The target was acyl carrier protein from Bacteroidota: MAQITEQLKKEVKEVIYEFFAEECETSIDNISDSTNIIGDLDGDSLMFLELIEIFKKKYNLNIELKTIGKYAVKHPVKTIGELINMQLLIIEHENNILTIE

The starting binder was a nanobody, numbered here sequentially along its chain: EVQLVESGGRLVRTGGSLRLSCAASGYTGEASALGWFRQAPGKEREVVAAINLYLDRIWYADSVKGRFTISRDNAKNTVYLQMNSLKPEDTAVYYCARNTWGSKDWTTVEGYDYWGQGTQVTVSS

Computed backbone of the complex, before any changes:
Amino acid sequence: MAQITEQLKKEVKEVIYEFFAEECETSIDNISDSTNIIGDLDGDSLMFLELIEIFKKKYNLNIELKTIGKYAVKHPVKTIGELINMQLLIIEHENNILTIE
Amino acid sequence: EVQLVESGGRLVRTGGSLRLSCAASGYTGEASALGWFRQAPGKEREVVAAINLYLDRIWYADSVKGRFTISRDNAKNTVYLQMNSLKPEDTAVYYCARNTWGSKDWTTVEGYDYWGQGTQVTVSS
Repeated sequence: MAQITEQLKKEVKEVIYEFFAEECETSIDNISDSTNIIGDLDGDSLMFLELIEIFKKKYNLNIELKTIGKYAVKHPVKTIGELINMQLLIIEHENNILTIE
Repeated sequence: EVQLVESGGRLVRTGGSLRLSCAASGYTGEASALGWFRQAPGKEREVVAAINLYLDRIWYADSVKGRFTISRDNAKNTVYLQMNSLKPEDTAVYYCARNTWGSKDWTTVEGYDYWGQGTQVTVSS
């Protein structure tokens, strides 16, 4: 279980910004925490799954997509900032994320 | 100060192999990609291979796919280019370069802002 540090928050934000800039063929300058994933970036659920796999590999997380998917359905994310926060919770809690309610 | 130092360039024969190394120092924590580039005499500099450090994605120019492999050693801040099945048209000065996070496309020359001095690769027929 990784500790949530200011450096980790910065890294997660930077990865997410880089990911959406690449996937959506836009500049990082066009992304902010308030950016709407679907409305502003035309994002989809496949991007979420790919992003989860990126972080799983990057931080060697013990996570199952089925478990993370259950959490995501209960806690829908609209903005980049909300996604950053969800990803931090996934890193902190891994497969235990369903127990933090 | 970012510094990039290439090494390993030399004369090799057609069909041979060569491994280039790029040592990066002075990292300030904002590099999003590292890449290998080359410039042959009378030609413009072109991207050969690049690795996106945030997404762990690799890109290759069509002319080198299947022959060249980019890799890195995070512990040593070093990027490698393994070049196999070398051809005379691979003759060029090879450069290592880095893309800064928040900058340009990591698969084009224009996306890179820090460059090494280059290392000469010559492939004889």

Every structure and outcome that follows was predicted by computer, and none was tested at the bench.

The first mutant was Y54A+W106S. The binder's Tyr54, in CDR2, had hydrogen-bonded to target Glu14 and rested against Glu14, Val15 and Glu18, while its Trp106, in CDR3, had hydrogen-bonded to target Glu22. The prediction flagged the pair as probably looser than the start, which remained the working design. No reliable pose emerged. Losing two large rings probably cost both packing and hydrogen bonds, though their shares could not be separated.

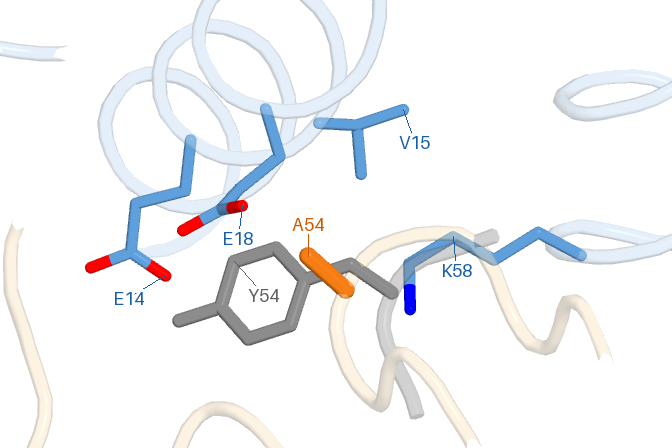
Y54A is shown with target Glu14, Val15, Glu18 and Lys58, with the old side chain gray, the new one orange and target residues blue. The close-ups each come from a single predicted structure, whose polar contacts are dashed; a bond that most other predictions lack is treated as absent in the text.

G102D changed a CDR3 glycine that had only grazed target Ile28. It rendered the binder less potent in the prediction and was dropped. The mutant's contacts were uncertain, but an aspartate plausibly brought unwelcome negative charge toward an acidic surface, or restricted a loop that relied on glycine's flexibility.

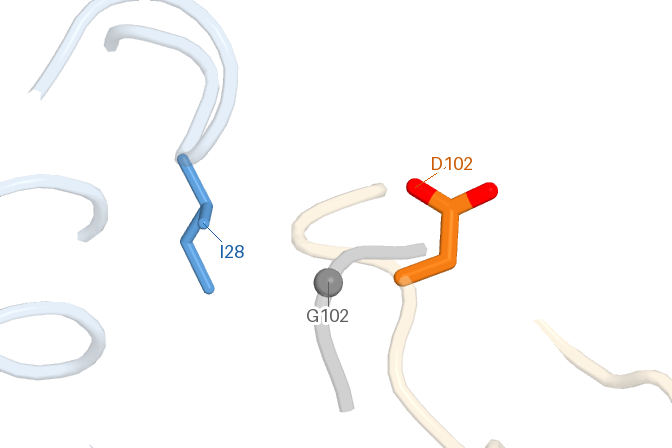
G102D is overlaid on the earlier pose beside target Ile28.

In CDR1, S32G removed a side chain that had lightly brushed target Glu18. Against the working design, the computed outcome was negative for binding, so serine stayed. There was no dependable pose, and so faint a contact explained little. Glycine may have left the loop too mobile.

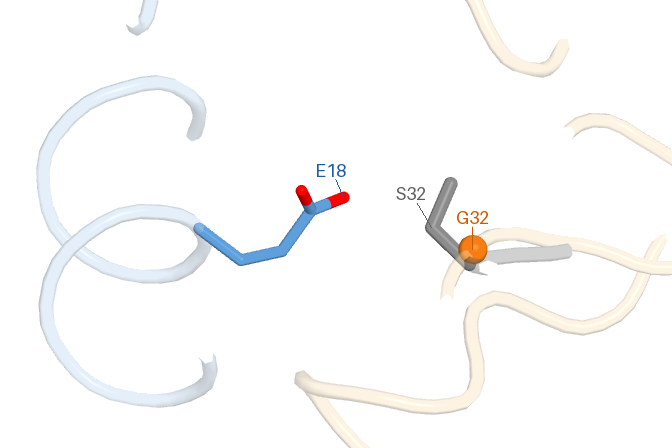
S32G is overlaid on the earlier pose beside target Glu18.

R57K exchanged one positive residue for another in CDR2, where arginine had formed salt bridges with target Glu23 and Glu50. The mutant was predicted to bind more loosely and was set aside. It could not be placed with confidence. Charge alone was apparently insufficient: arginine's broad, forked tip can span two carboxylates more readily than lysine's single amino group.

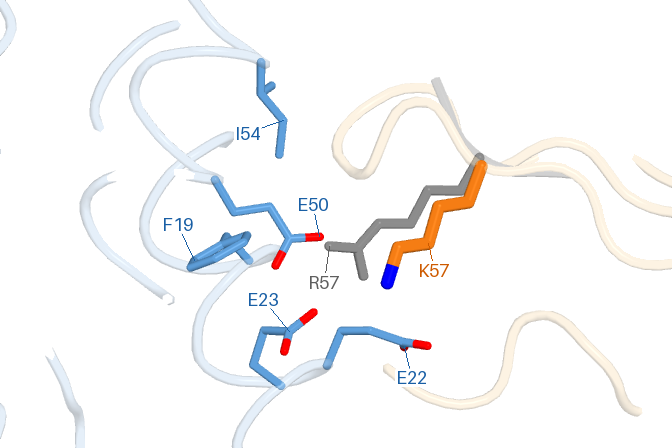
R57K is set on the earlier pose near target Glu22, Glu23 and Glu50.

L55Y replaced the CDR2 leucine that had nestled among target Glu18, Phe19, Glu22 and Ile54. The change left a binder predicted to be less potent, and leucine was retained. Although the new contacts were unresolved, a large, rigid ring may have fitted poorly against these helical residues.

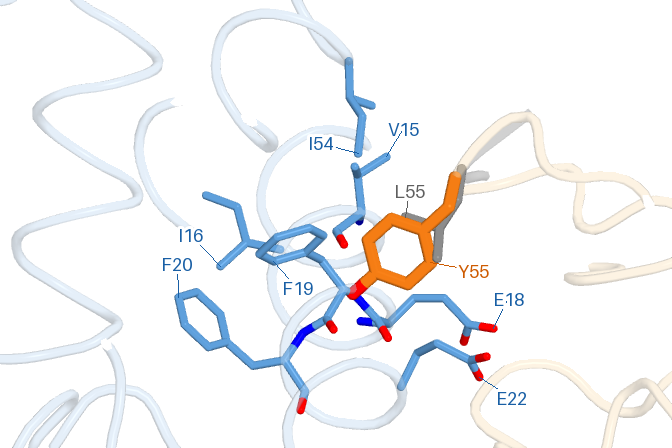
L55Y is set on the earlier pose among target Glu18, Phe19, Glu22 and Ile54.

G102M returned to the CDR3 glycine at the edge of target Ile28. The computed effect on binding was unfavorable, and the working design stood. No trustworthy pose was found. Since neutral methionine and charged aspartate had both fared worse, limited room or a need for glycine's backbone freedom seemed a better common explanation than charge.

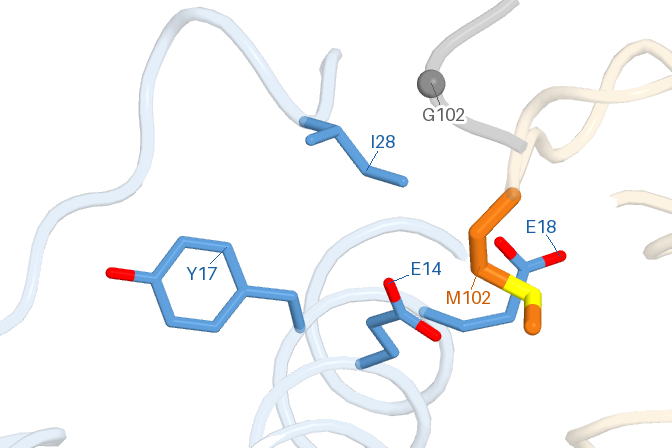
G102M is superimposed on the earlier pose with target Glu14, Tyr17, Glu18 and Ile28.

W101K altered the CDR3 tryptophan that had lain against target Glu14 and Ile28 and hydrogen-bonded to the Glu14 backbone. The prediction marked it as probably looser, and it was discarded. Where the lysine went was unclear. Its charge might have suited the nearby glutamates, but presumably could not make up for a broad aromatic face.

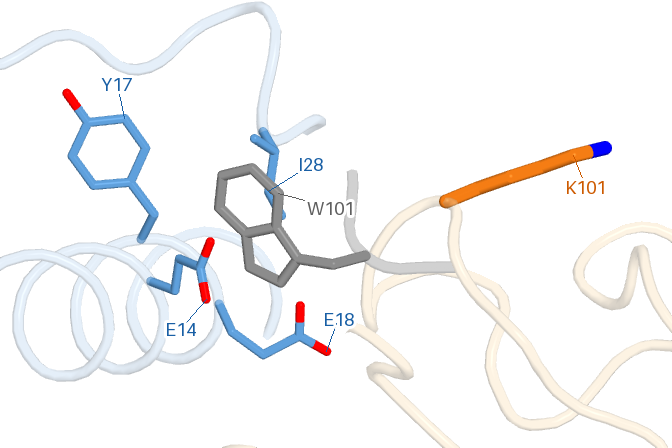
W101K is overlaid on the earlier pose near target Glu14, Tyr17, Glu18 and Ile28.

S32E+L55D introduced two acids. The binder's Ser32 had skimmed target Glu18, and its Leu55 had contacted target Glu18, Phe19, Glu22 and Ile54. Together the mutations lowered the expected binding potency, and neither was kept. With no firm pose, repulsion from the target's glutamates and lost hydrophobic packing were both plausible, and neither mutation could be blamed alone.

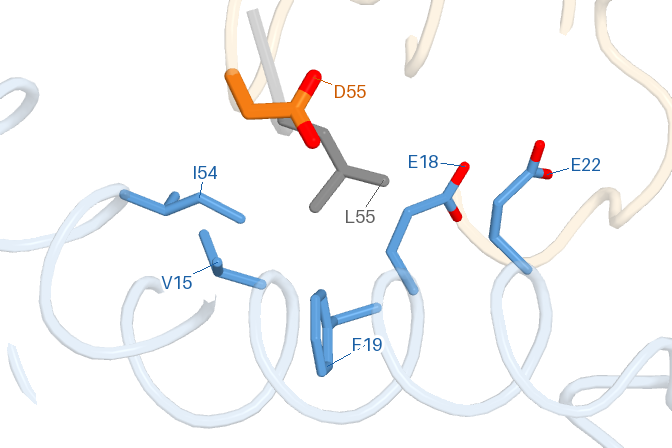
L55D is set on the earlier pose among target Glu18, Phe19, Glu22 and Ile54.

R57Y+W101L replaced both the arginine that bridged target Glu23 and Glu50 and the tryptophan that covered target Glu14 and Ile28. The computed comparison came out negative for binding, leaving the working design unchanged. The new arrangement was uncertain. Tyrosine lacks the charge for salt bridges and leucine offers less surface than tryptophan, so either could have contributed.

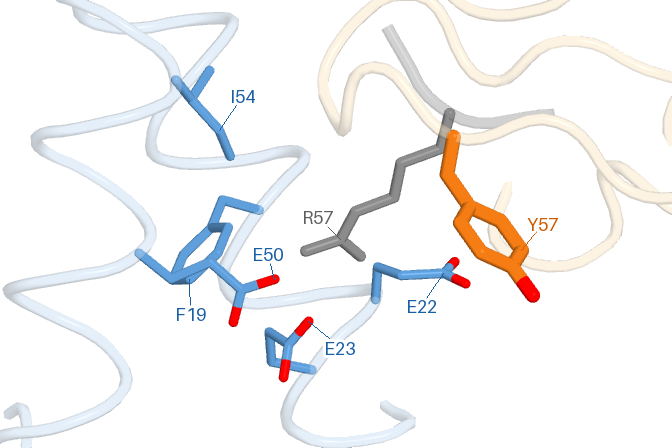
R57Y is superimposed on the earlier pose near target Phe19, Glu23 and Glu50.

L55Q put a polar amide where the binder's leucine had met target Glu18, Phe19, Glu22 and Ile54. The prediction flagged a probable loss of affinity, and the mutation went no further. This mutant also lacked a convincing pose. Taken with tyrosine and aspartate, it suggested that the patch around target Phe19 and Ile54 preferred a compact, nonpolar partner.

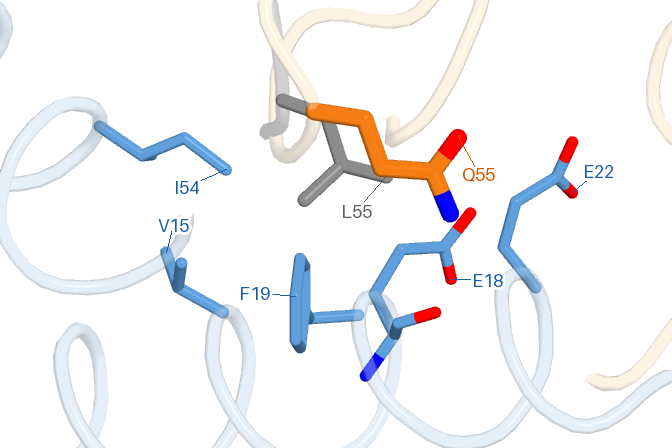
L55Q is overlaid on the earlier pose with target Glu18, Phe19, Glu22 and Ile54.

S32T+W101F added a methyl group to the CDR1 serine that grazed target Glu18, and shrank the CDR3 ring that lay on target Glu14 and Ile28. The pair rendered the binder more potent in the prediction and became the working design. Binder Thr32 now packed against target Glu18. Binder Phe101 gave up the backbone hydrogen bond, but reached target Tyr17 as well as Glu14 and Ile28. Better packing probably outweighed the lost bond, although neither mutation was tried alone.

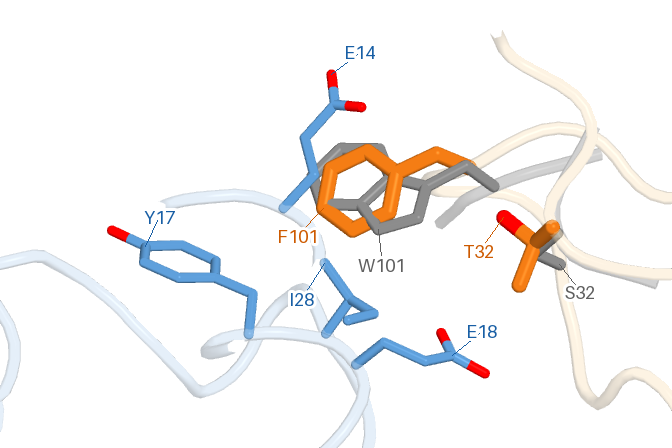
S32T+W101F is shown with target Glu14, Tyr17, Glu18 and Ile28.

L53V shortened a CDR2 leucine that had made only glancing contact with target Lys58. Against the new working design, the computed result was negative for binding, so leucine stayed. No reliable pose emerged, and the old contact did not explain the loss. Valine, which branches close to the backbone, may have disturbed the loop.

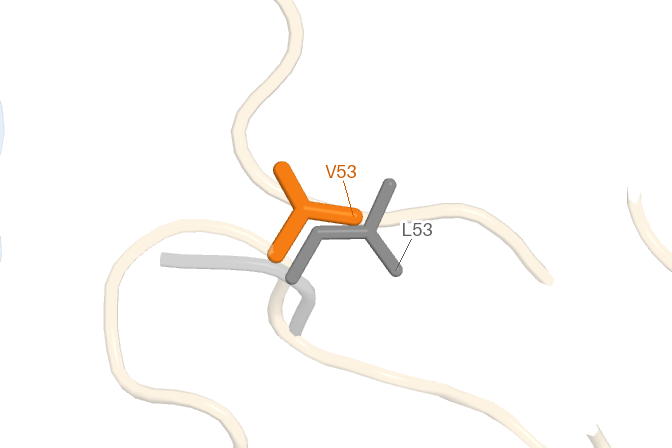
L53V is shown with no target residue near enough to draw.

F101S removed the CDR3 ring that had settled against target Glu14, Tyr17 and Ile28. The prediction flagged it as probably far looser, and phenylalanine was kept. The mutant's contacts could not be established, but serine was presumably too small and polar to cover that patch. As with lysine and leucine, the result fitted a preference for an aromatic side chain.

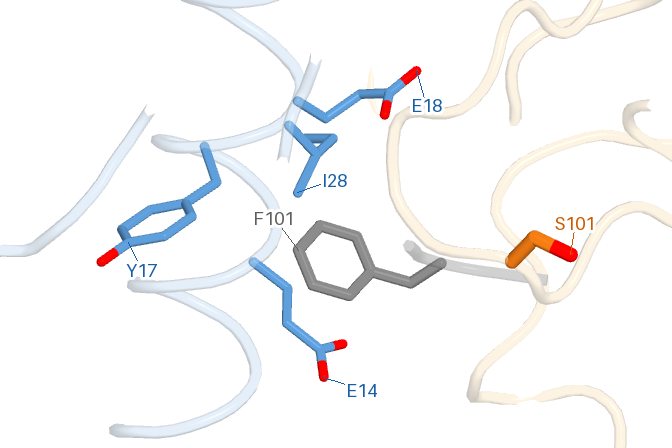
F101S is set on the earlier pose near target Glu14, Tyr17, Glu18 and Ile28.

W106L changed the CDR3 tryptophan that had hydrogen-bonded to target Glu22. It made the modelled binder far less potent and was rejected. There was no secure pose to inspect. Leucine's side chain cannot donate that hydrogen bond, and the large ring may also have supported the shape of CDR3.

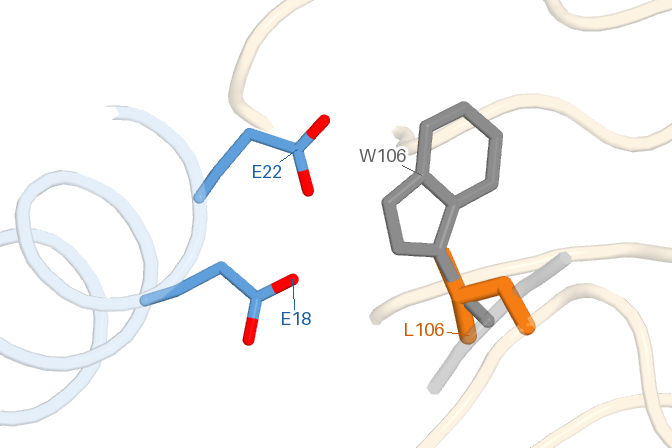
W106L is overlaid on the earlier pose beside target Glu18 and Glu22.

N52R placed a long, positive side chain in CDR2, where asparagine had hydrogen-bonded to target Glu18. The computed outcome was strongly negative for binding, and asparagine remained. The complex could not be modelled confidently. Despite its complementary charge, arginine was probably too large for a spot where a short amide already reached the target.

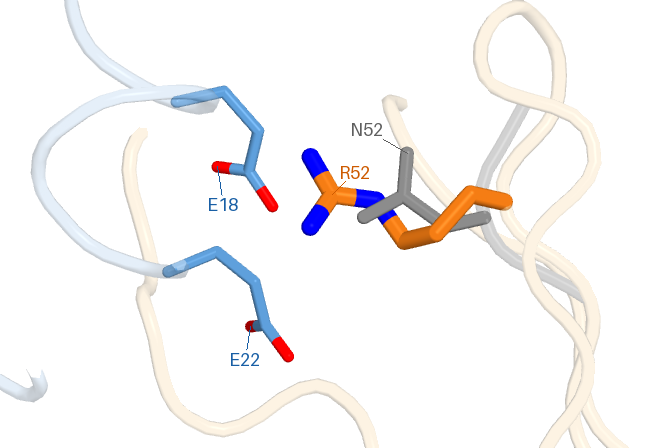
N52R is superimposed on the earlier pose beside target Glu18 and Glu22.

E30S removed a CDR1 glutamate that had formed a salt bridge with target Lys10. The prediction flagged this mutant as probably tighter, and the mutation joined the working design. Binder Ser30 hydrogen-bonded to both Lys10 and Glu14 of the target. In the starting design the glutamate had sat close to that same Glu14, so a neutral hydroxyl may have eased repulsion while preserving a polar contact.

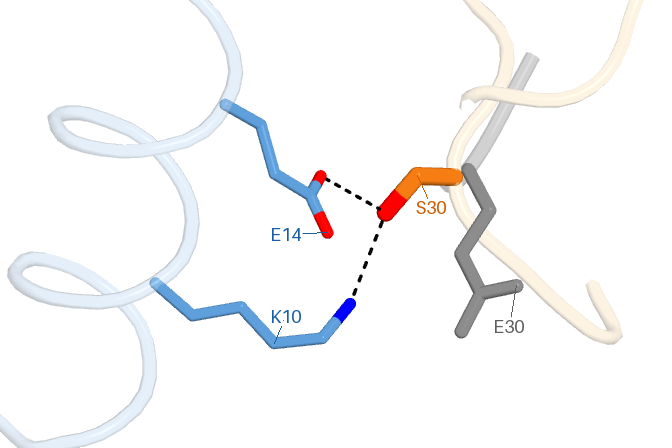
E30S is shown with target Lys10 and Glu14.

N52R+L55F enlarged two CDR2 residues, the asparagine bonded to target Glu18 and the leucine resting on target Glu18, Phe19 and Glu22. The combination left the binder far less potent by prediction and was not carried forward. Its contacts were unresolved. N52R had already caused a large predicted loss by itself and could have accounted for this one, so phenylalanine's own effect remained unknown.

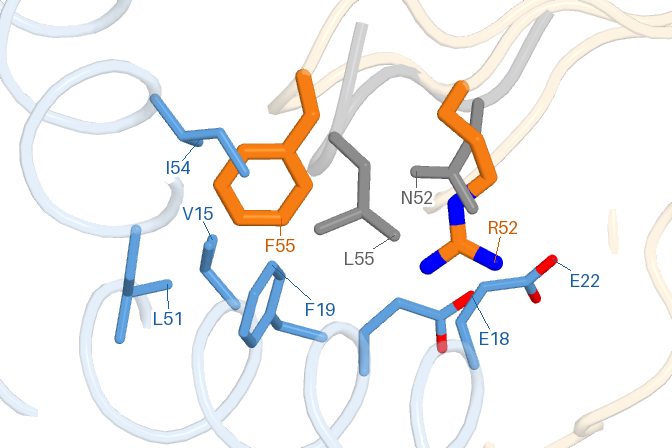
N52R+L55F is set on the earlier pose among target Glu18, Phe19, Glu22 and Ile54.

N99R lengthened a CDR3 residue that had made no consistent contact with the target. The computed outcome was positive for binding, and this mutant became the working design. Binder Arg99 formed a salt bridge with target Glu18, while binder Thr32 lost its packing against that residue. The new charge pair apparently outweighed the loss. Unlike position 52, this position seemed to leave arginine enough room to extend toward the acid.

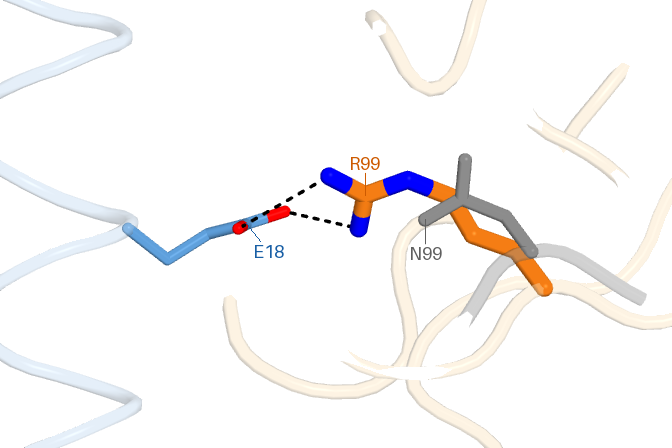
N99R is shown with target Glu18.

The best design overall carried E30S+S32T+N99R+W101F: EVQLVESGGRLVRTGGSLRLSCAASGYTGSATALGWFRQAPGKEREVVAAINLYLDRIWYADSVKGRFTISRDNAKNTVYLQMNSLKPEDTAVYYCARRTFGSKDWTTVEGYDYWGQGTQVTVSS

It was predicted to bind far better than the start, with moderate confidence in the modelled interface.

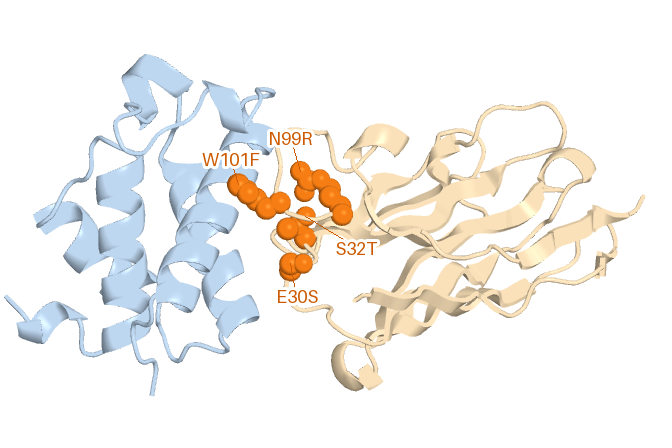
The whole final complex is shown with the target pale blue, the binder pale orange and the side chains changed by E30S+S32T+N99R+W101F as orange spheres.

The predictions favored a binder that met this acidic, mostly helical surface with well-placed positive charges and hydrogen-bond donors. Arginine at binder position 57 paired with target Glu23 and Glu50, and arginine at 99 with target Glu18. A short amide at 52 also served Glu18, and tryptophan at 106 served target Glu22. For packing, the predictions favored tyrosine at 54 over target Glu14, Val15 and Glu18, leucine at 55 against target Phe19, and an aromatic ring at 101 against target Tyr17 and Ile28. Around that core, the best binder had Ser30, Thr32, Leu53 and Gly102, although none held a steady contact in the final model.

The changes to avoid, by these predictions, were stripping away the aromatic rings, adding bulk at binder positions 52 or 102, making 55 polar or larger, and placing acids near the target's glutamates. Binder Asp56 had a positive partner in target Lys57, whereas binder Asp105 remained near target Glu22, a possible repulsion that was never tested. Even positive charge was favored only where the side chain appeared to fit: lysine at 57 or 101 and arginine at 52 all weakened predicted binding.